Substitutions in a nanobody modelled against a Helicobacter transcriptional terminator

A glutamate on a helix of the target, a nucleic acid binding transcriptional terminator from Helicobacter, faced the CDR2 loop of the starting nanobody. All structures and binding effects described here came from computational prediction, and none was measured.

Target sequence, possibly a single domain: MKKEKSVIVRFYSAKSIRMCITCKNRFLQSKLIRFKAGETKLSPYNGIGRSFYICNECLIKPKTVNHIKKYIKHNEDIKEQLKEITQIWQVSKK

Starting nanobody: QVQLQESGGGLVQPGGSLRLSCAASGRTISKHVVSWFRQAPGKEREFVATASWSRGYTFYADSVQGRFTVSRDNAKNTVYLQMNSLKPEDTAVYYCAIYDVGPDGSSKFYWGQGTQVTVSS

Backbone model:
């Protein structure tokens, strides 16, 4: 019997500037969500390897899924995974 | 119509444990983020912990990380908050909430009535 591993989402507070993969605008890293690149599942960054960033406004844009596909292996759950992570992030900032 | 009922609060000594439950009715939680907030006397309500509808995504406030665990049972339409190593600073009314995001991106919380947790020696 397989048990899915719980993923604790972590958000960084940093002063460096990074680019959103969707809109290409630059933001303070603290205003962006950081994801792990190269995985088959959309995942928050874990401190190892390449990452990418999405700004708050682009999290809800439909086209963002297409941009994410350039950074992770294809999977059918990208929309749902992005929605889950986005809402966790939104709640954490309230 | 959504209704949330928290339970499991009470008086406990420092270092003790409590398990809070949040039972939802009128709407399934299987596709909603459910969160725990708390409000101490004279303070603003603050975020504690949240879980997405998949068990793979959780997030905790720094003050509770490692001591509190959020979980859910979609079959019972219920969310839990396991609180270990309780401190006097954890004393508050604890609220569960469903976070609902509409098709237009608007968001709304549906709040429970709250349950009192008191940590006192």

Numbering ran sequentially along each chain, without an antibody scheme. That glutamate, Glu84, shared its helical face with the target's Glu80, Gln87, Ile88 and Val91. Each trial was compared with the parent sequence, the best design up to that point.

The first trial, K31N, replaced a CDR1 lysine that formed a salt bridge with the target's Glu80. Predicted binding was essentially unchanged, and the parent sequence was kept. Asn31 made no lasting contact, so the bridge apparently contributed little, as is common for ion pairs exposed to water.

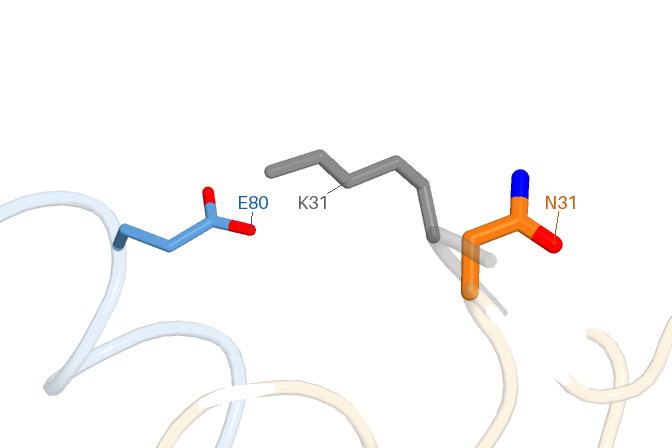
K31N near the target's Glu80, with the old side chain in gray, the new one in orange and target residues in blue. Here and below, any dashes link polar atoms that lie close in one sampled model; some don't hold up in repeat predictions, and the text doesn't count them.

R55L changed a CDR2 arginine that only grazed the target's Ser6. The calculation strongly disfavored it, and the variant could not be placed reliably. So slight a contact did not explain this, though losing a positive charge near an acidic helix may have mattered.

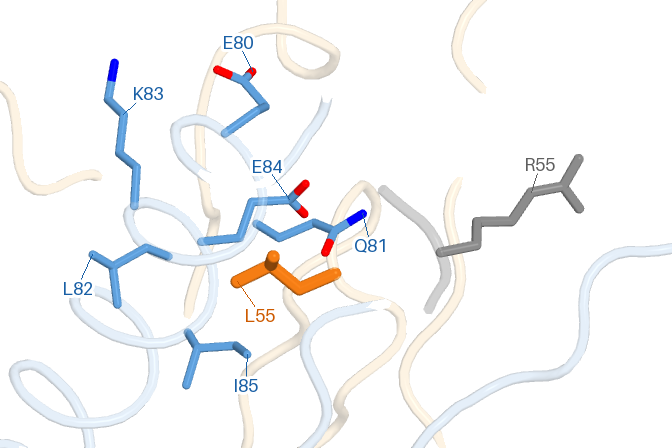
R55L overlaid on the parent pose, beside target residues Glu80 through Ile85.

V33A/Y99G shortened two side chains. Val33 in CDR1 had rested on the target's Gln87 and Ile88, while Tyr99 in CDR3 lay against Gln87, Gln90 and Val91 and hydrogen bonded to Gln90. The pair was predicted to diminish binding sharply, and no dependable pose emerged. Removing so much surface probably left the helix poorly covered, but neither substitution could be blamed individually.

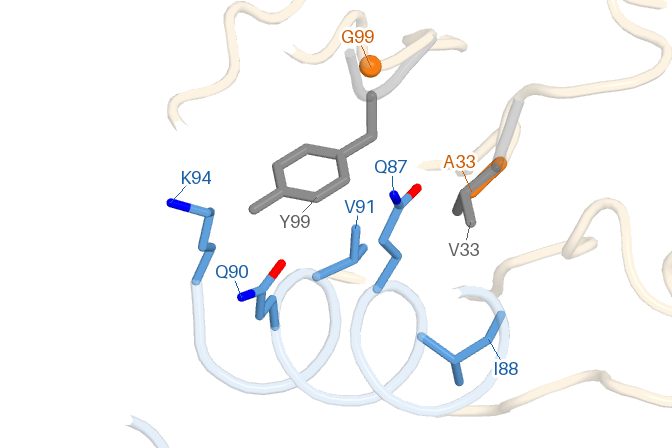
V33A/Y99G overlaid on the parent pose, with the target's Gln87, Ile88, Gln90 and Val91.

In CDR2, S54K replaced a serine that had a backbone hydrogen bond with the target's Glu84. This was predicted to boost binding, and the variant became the parent sequence. Lys54 kept the bond while its neighbors adjusted: Arg55 formed a salt bridge with Glu84, Tyr57 hydrogen bonded to Gln81, and Thr50 reached Val91. The binder's Trp53 let go of Glu80, and Ser52 of Ile88. Added positive charge plausibly suited this acidic patch, although the new ion pair belonged to the arginine.

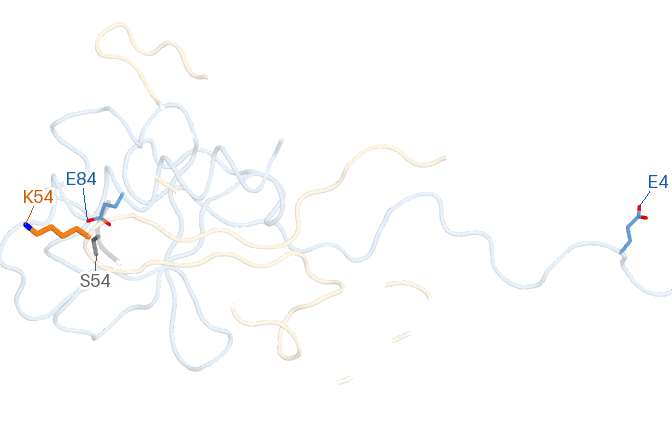
S54K with the target's Glu4 and Glu84.

K54I/V101L exchanged that lysine, with its backbone bond to the target's Glu84, along with a CDR3 valine that touched Gln87. Predicted binding fell steeply. Leu101 reached both Gln87 and Gln90, but Ile54 only brushed Glu80 and Glu84, and the binder's Trp53 also lost a backbone bond to Glu84. A weaker hold on the glutamate was a likely cause, though the leucine was not tested separately.

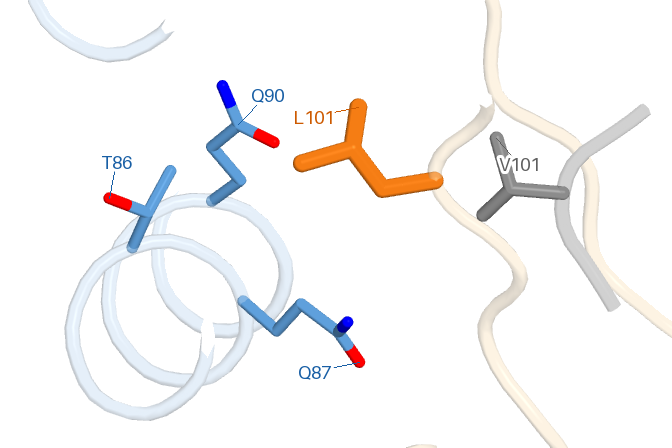
V101L with the target's Thr86, Gln87 and Gln90.

T50R altered a CDR2 threonine seated against the target's Ile88 and Val91. The substitution was heavily disfavored by the calculation, which found no convincing arrangement for the complex. A long, charged side chain probably fitted badly on this close, nonpolar surface.

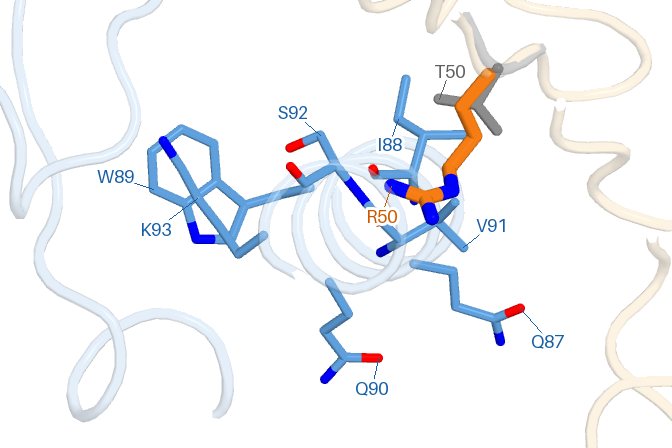
T50R overlaid on the parent pose, facing target residues Gln87 through Lys93.

Next came S52L/F109V. Ser52 in CDR2 had touched and hydrogen bonded to the target's Glu84, and Phe109 in CDR3 had leaned on Val91 and Lys94. Together they were predicted to diminish binding greatly, leaving the pose uncertain. Leucine has no hydroxyl to offer a carboxylate, which suggested one cause, but the valine's share was unknown.

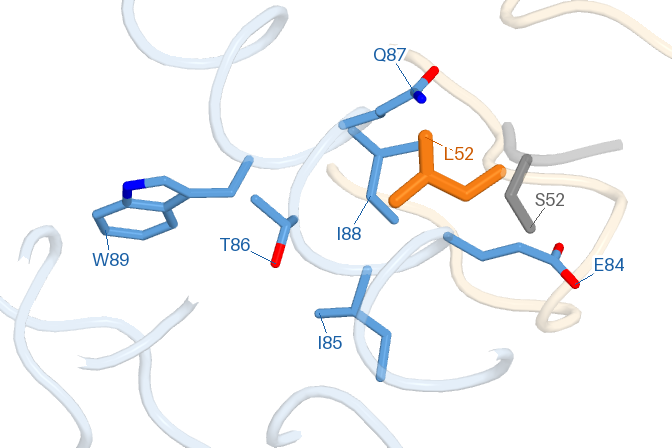
S52L overlaid on the parent pose, with target residues Glu84 through Trp89.

S107T/F109T placed threonines in CDR3, where Ser107 had skimmed the target's Lys94 and Phe109 had covered Val91 and Lys94. The calculation favored the pair, and it was carried forward in the new parent sequence. Thr107 made no persistent contact, and Thr109 hardly reached Lys94. Elsewhere in the binder, Phe59 gained the target's Ile85, Phe37 lost Val91, and Trp53 lost Lys83 and its backbone bond to Glu84. These contacts did not readily explain the gain, but the aromatic ring at 109 appeared dispensable in this combination.

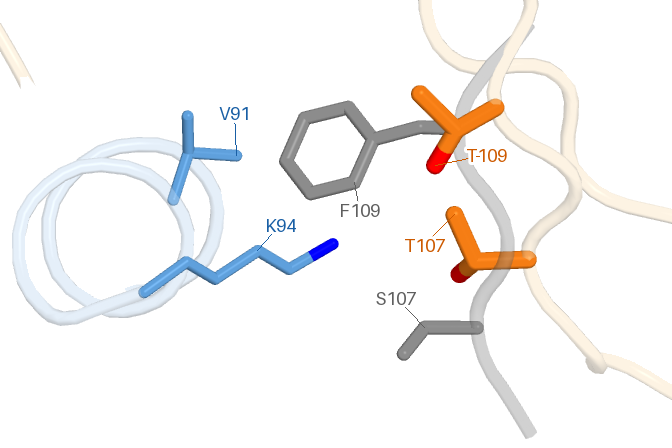
S107T/F109T with the target's Val91 and Lys94.

S35F enlarged a CDR1 serine that lay just within reach of the target's Val91. A large loss of binding was predicted, with no trustworthy pose. Although a nonpolar partner was nearby, there may have been too little room for a phenyl ring.

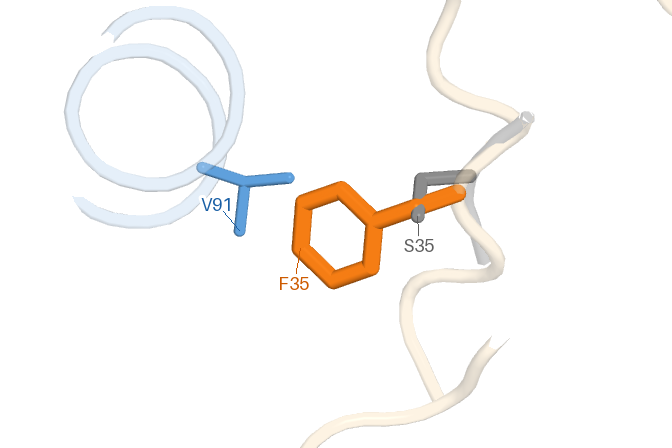
S35F overlaid on the parent pose, near the target's Val91.

R55K/F59W made two conservative exchanges in CDR2. By now Arg55 had backbone hydrogen bonds with the target's Lys41 and Glu84, lay against Gln81 and Glu84, and held the salt bridge to Glu84. Phe59 nestled among Pro44, Ile85, Ile88 and Trp89. The pair was strongly disfavored by the calculation and could not be positioned with confidence. Lysine may not have reproduced arginine's reach and bonding geometry, or tryptophan may have overfilled the hydrophobic patch.

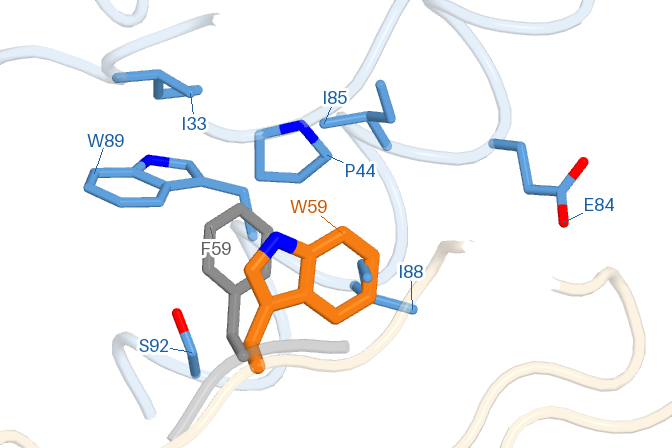
F59W overlaid on the parent pose, among target residues including Pro44, Ile85, Ile88 and Trp89.

K54S/Y99F restored serine in place of the lysine that had the backbone bond to the target's Glu84, and removed the hydroxyl from Tyr99, which now touched only Val91. This was predicted to diminish binding severely, and no settled pose was found. The reversal of an earlier gain probably contributed, although a role for the hydroxyl could not be excluded.

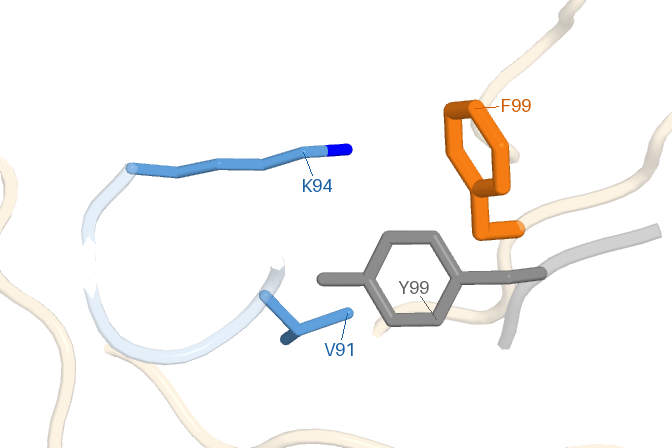
Y99F overlaid on the parent pose, with the target's Val91 and Lys94.

G56W put a large ring on a CDR2 glycine that made only glancing contact with the target's Glu84. The calculation disfavored it by a wide margin. Trp56 spread across Lys41, Asp77, Glu80, Gln81 and Glu84 and formed a backbone hydrogen bond with Lys41, but the whole nanobody shifted. Its Val33 and Phe37 found new partners, while Arg55 left Gln81, Phe47 left Ser92 and Phe37 left Lys94. The added contact, largely with charged residues, seemingly failed to repay the displacement.

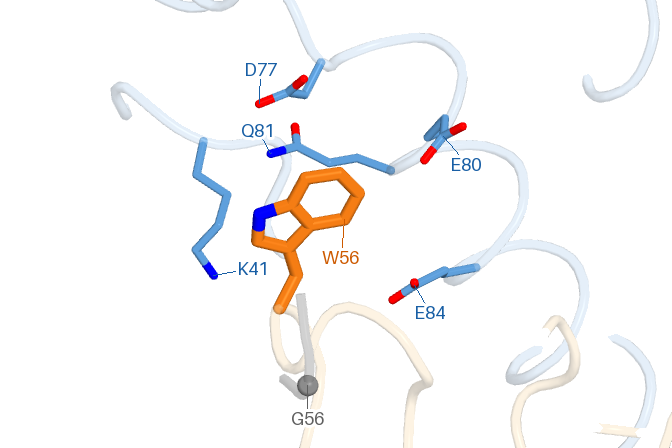
G56W with the old binder overlaid on the new pose, beside the target's Lys41, Asp77, Glu80, Gln81 and Glu84.

V33I lengthened the CDR1 valine resting on the target's Gln87 and Ile88. The calculation was indifferent, so the parent sequence stayed. Ile33 touched the same residues, suggesting that either branched hydrophobic side chain served there.

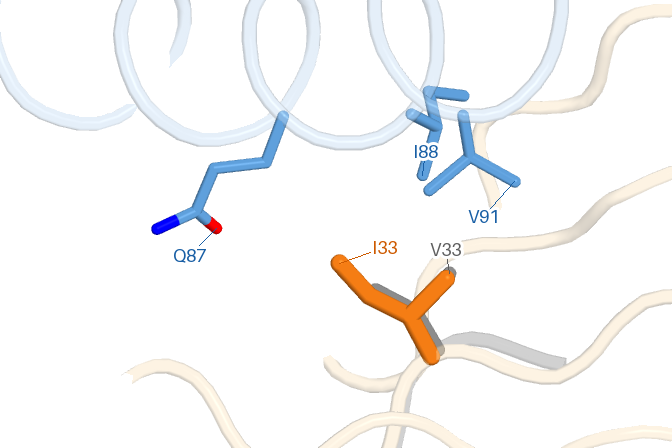
V33I with the target's Gln87, Ile88 and Val91.

Y57N replaced a CDR2 tyrosine that lay between the target's Lys41 to Pro44 loop and its helix residues Gln81, Glu84 and Ile85, with a hydrogen bond to the Leu42 backbone. Binding was predicted to diminish drastically, and the variant had no reliable pose. Asparagine was presumably too short to span both surfaces or preserve that bond.

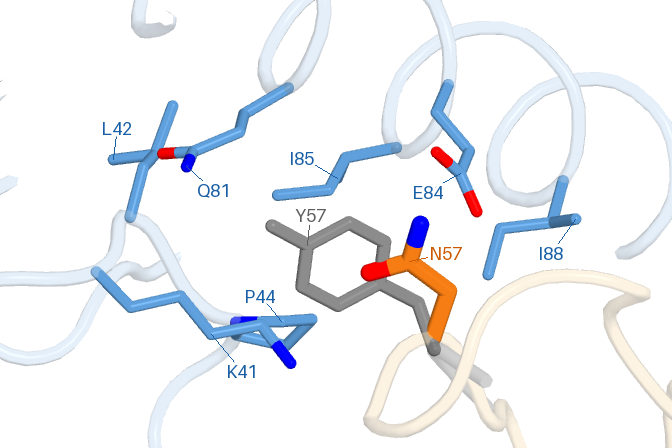
Y57N overlaid on the parent pose, with target residues including Leu42, Pro44, Glu84 and Ile85.

T58I changed a CDR2 threonine in light contact with the target's Pro44 and Ile88. The result was a large predicted drop in binding. Ile58 still only grazed Pro44. The binder's Ser52 and Tyr57 picked up Ile88, but Lys54 lost its backbone bond to Glu84, Tyr57 lost Ser43, and Phe37 lost Lys94. The threonine may therefore have mattered mainly by holding its neighbors in position.

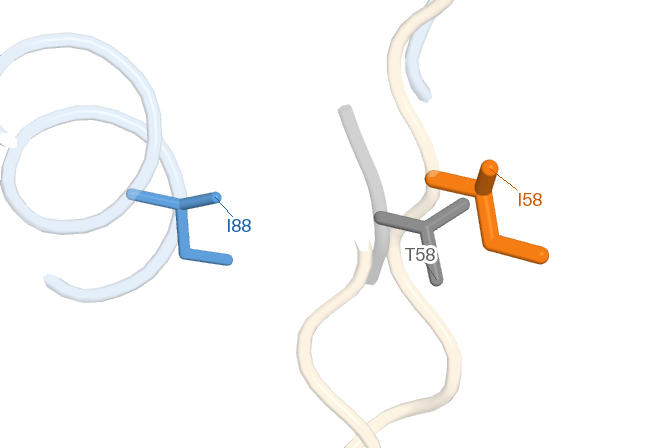
T58I with the target's Ile88.

S52D/K54S changed two CDR2 residues that hydrogen bonded to the target's Glu84, the lysine through a backbone bond. The calculation weighed heavily against the pair and gave no credible pose. Adding an acid while removing a base probably created repulsion with the glutamate, though the two effects were not separated.

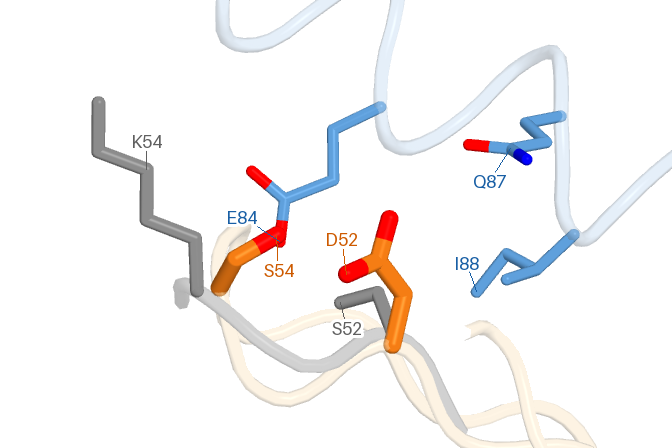
S52D/K54S overlaid on the parent pose, with the target's Glu84, Gln87 and Ile88.

R55E reversed the charge of the arginine that had the salt bridge to the target's Glu84 and also engaged Lys41 and Gln81. It was predicted to diminish binding greatly, and its placement was unresolved. A carboxylate near Asp77, Glu80 and Glu84 would likely have been repelled, and the earlier leucine result suggested that simply losing the arginine was also costly.

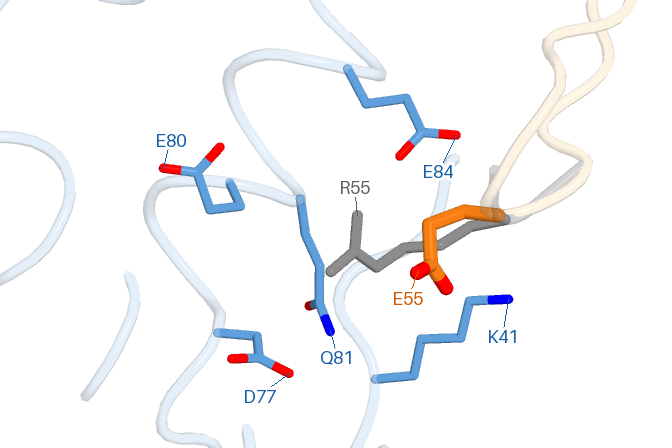
R55E overlaid on the parent pose, with the target's Lys41, Asp77, Glu80, Gln81 and Glu84.

The best design overall carried S54K/S107T/F109T. It was predicted to bind far better than the starting nanobody, with moderate confidence in the modelled interface.

Final sequence: QVQLQESGGGLVQPGGSLRLSCAASGRTISKHVVSWFRQAPGKEREFVATASWKRGYTFYADSVQGRFTVSRDNAKNTVYLQMNSLKPEDTAVYYCAIYDVGPDGSTKTYWGQGTQVTVSS

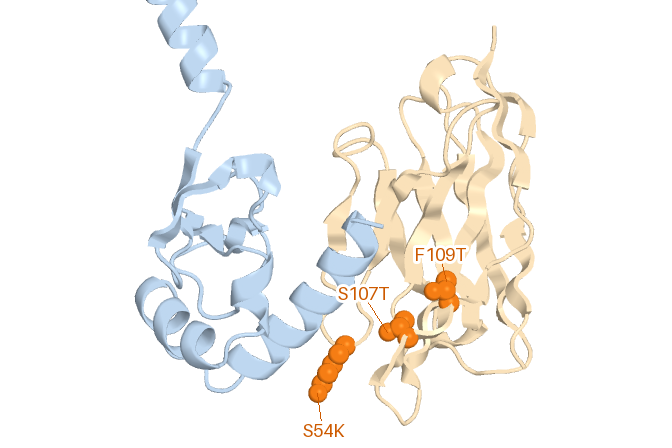
The final complex, with the target in pale blue, the binder in pale orange and the side chains that differ from the start as orange spheres.

The predictions favored an interface carried mainly by CDR2. Around the target's Glu84, they preferred a small hydrogen bond donor at binder position 52, lysine at 54 and arginine at 55, with glycine retained at 56. They favored tyrosine at 57 to bridge the target's loop and helix, supported by threonine at 58. Phenylalanine at 59 suited the hydrophobic patch of Pro44, Ile85, Ile88 and Trp89, although the evidence for positions 52 and 59 came from paired substitutions.

Along the target's Gln87, Ile88 and Val91, the calculation favored compact side chains: valine or isoleucine at binder position 33, serine at 35 and threonine at 50, with Tyr99 kept against Val91. At the edges, it did not need the salt bridge from position 31, and it preferred the threonine pair at 107 and 109. It disfavored acidic residues facing Glu84, bulky ones at 35, 50 or 56, and shrinking Tyr57 or the Val33 and Tyr99 pair.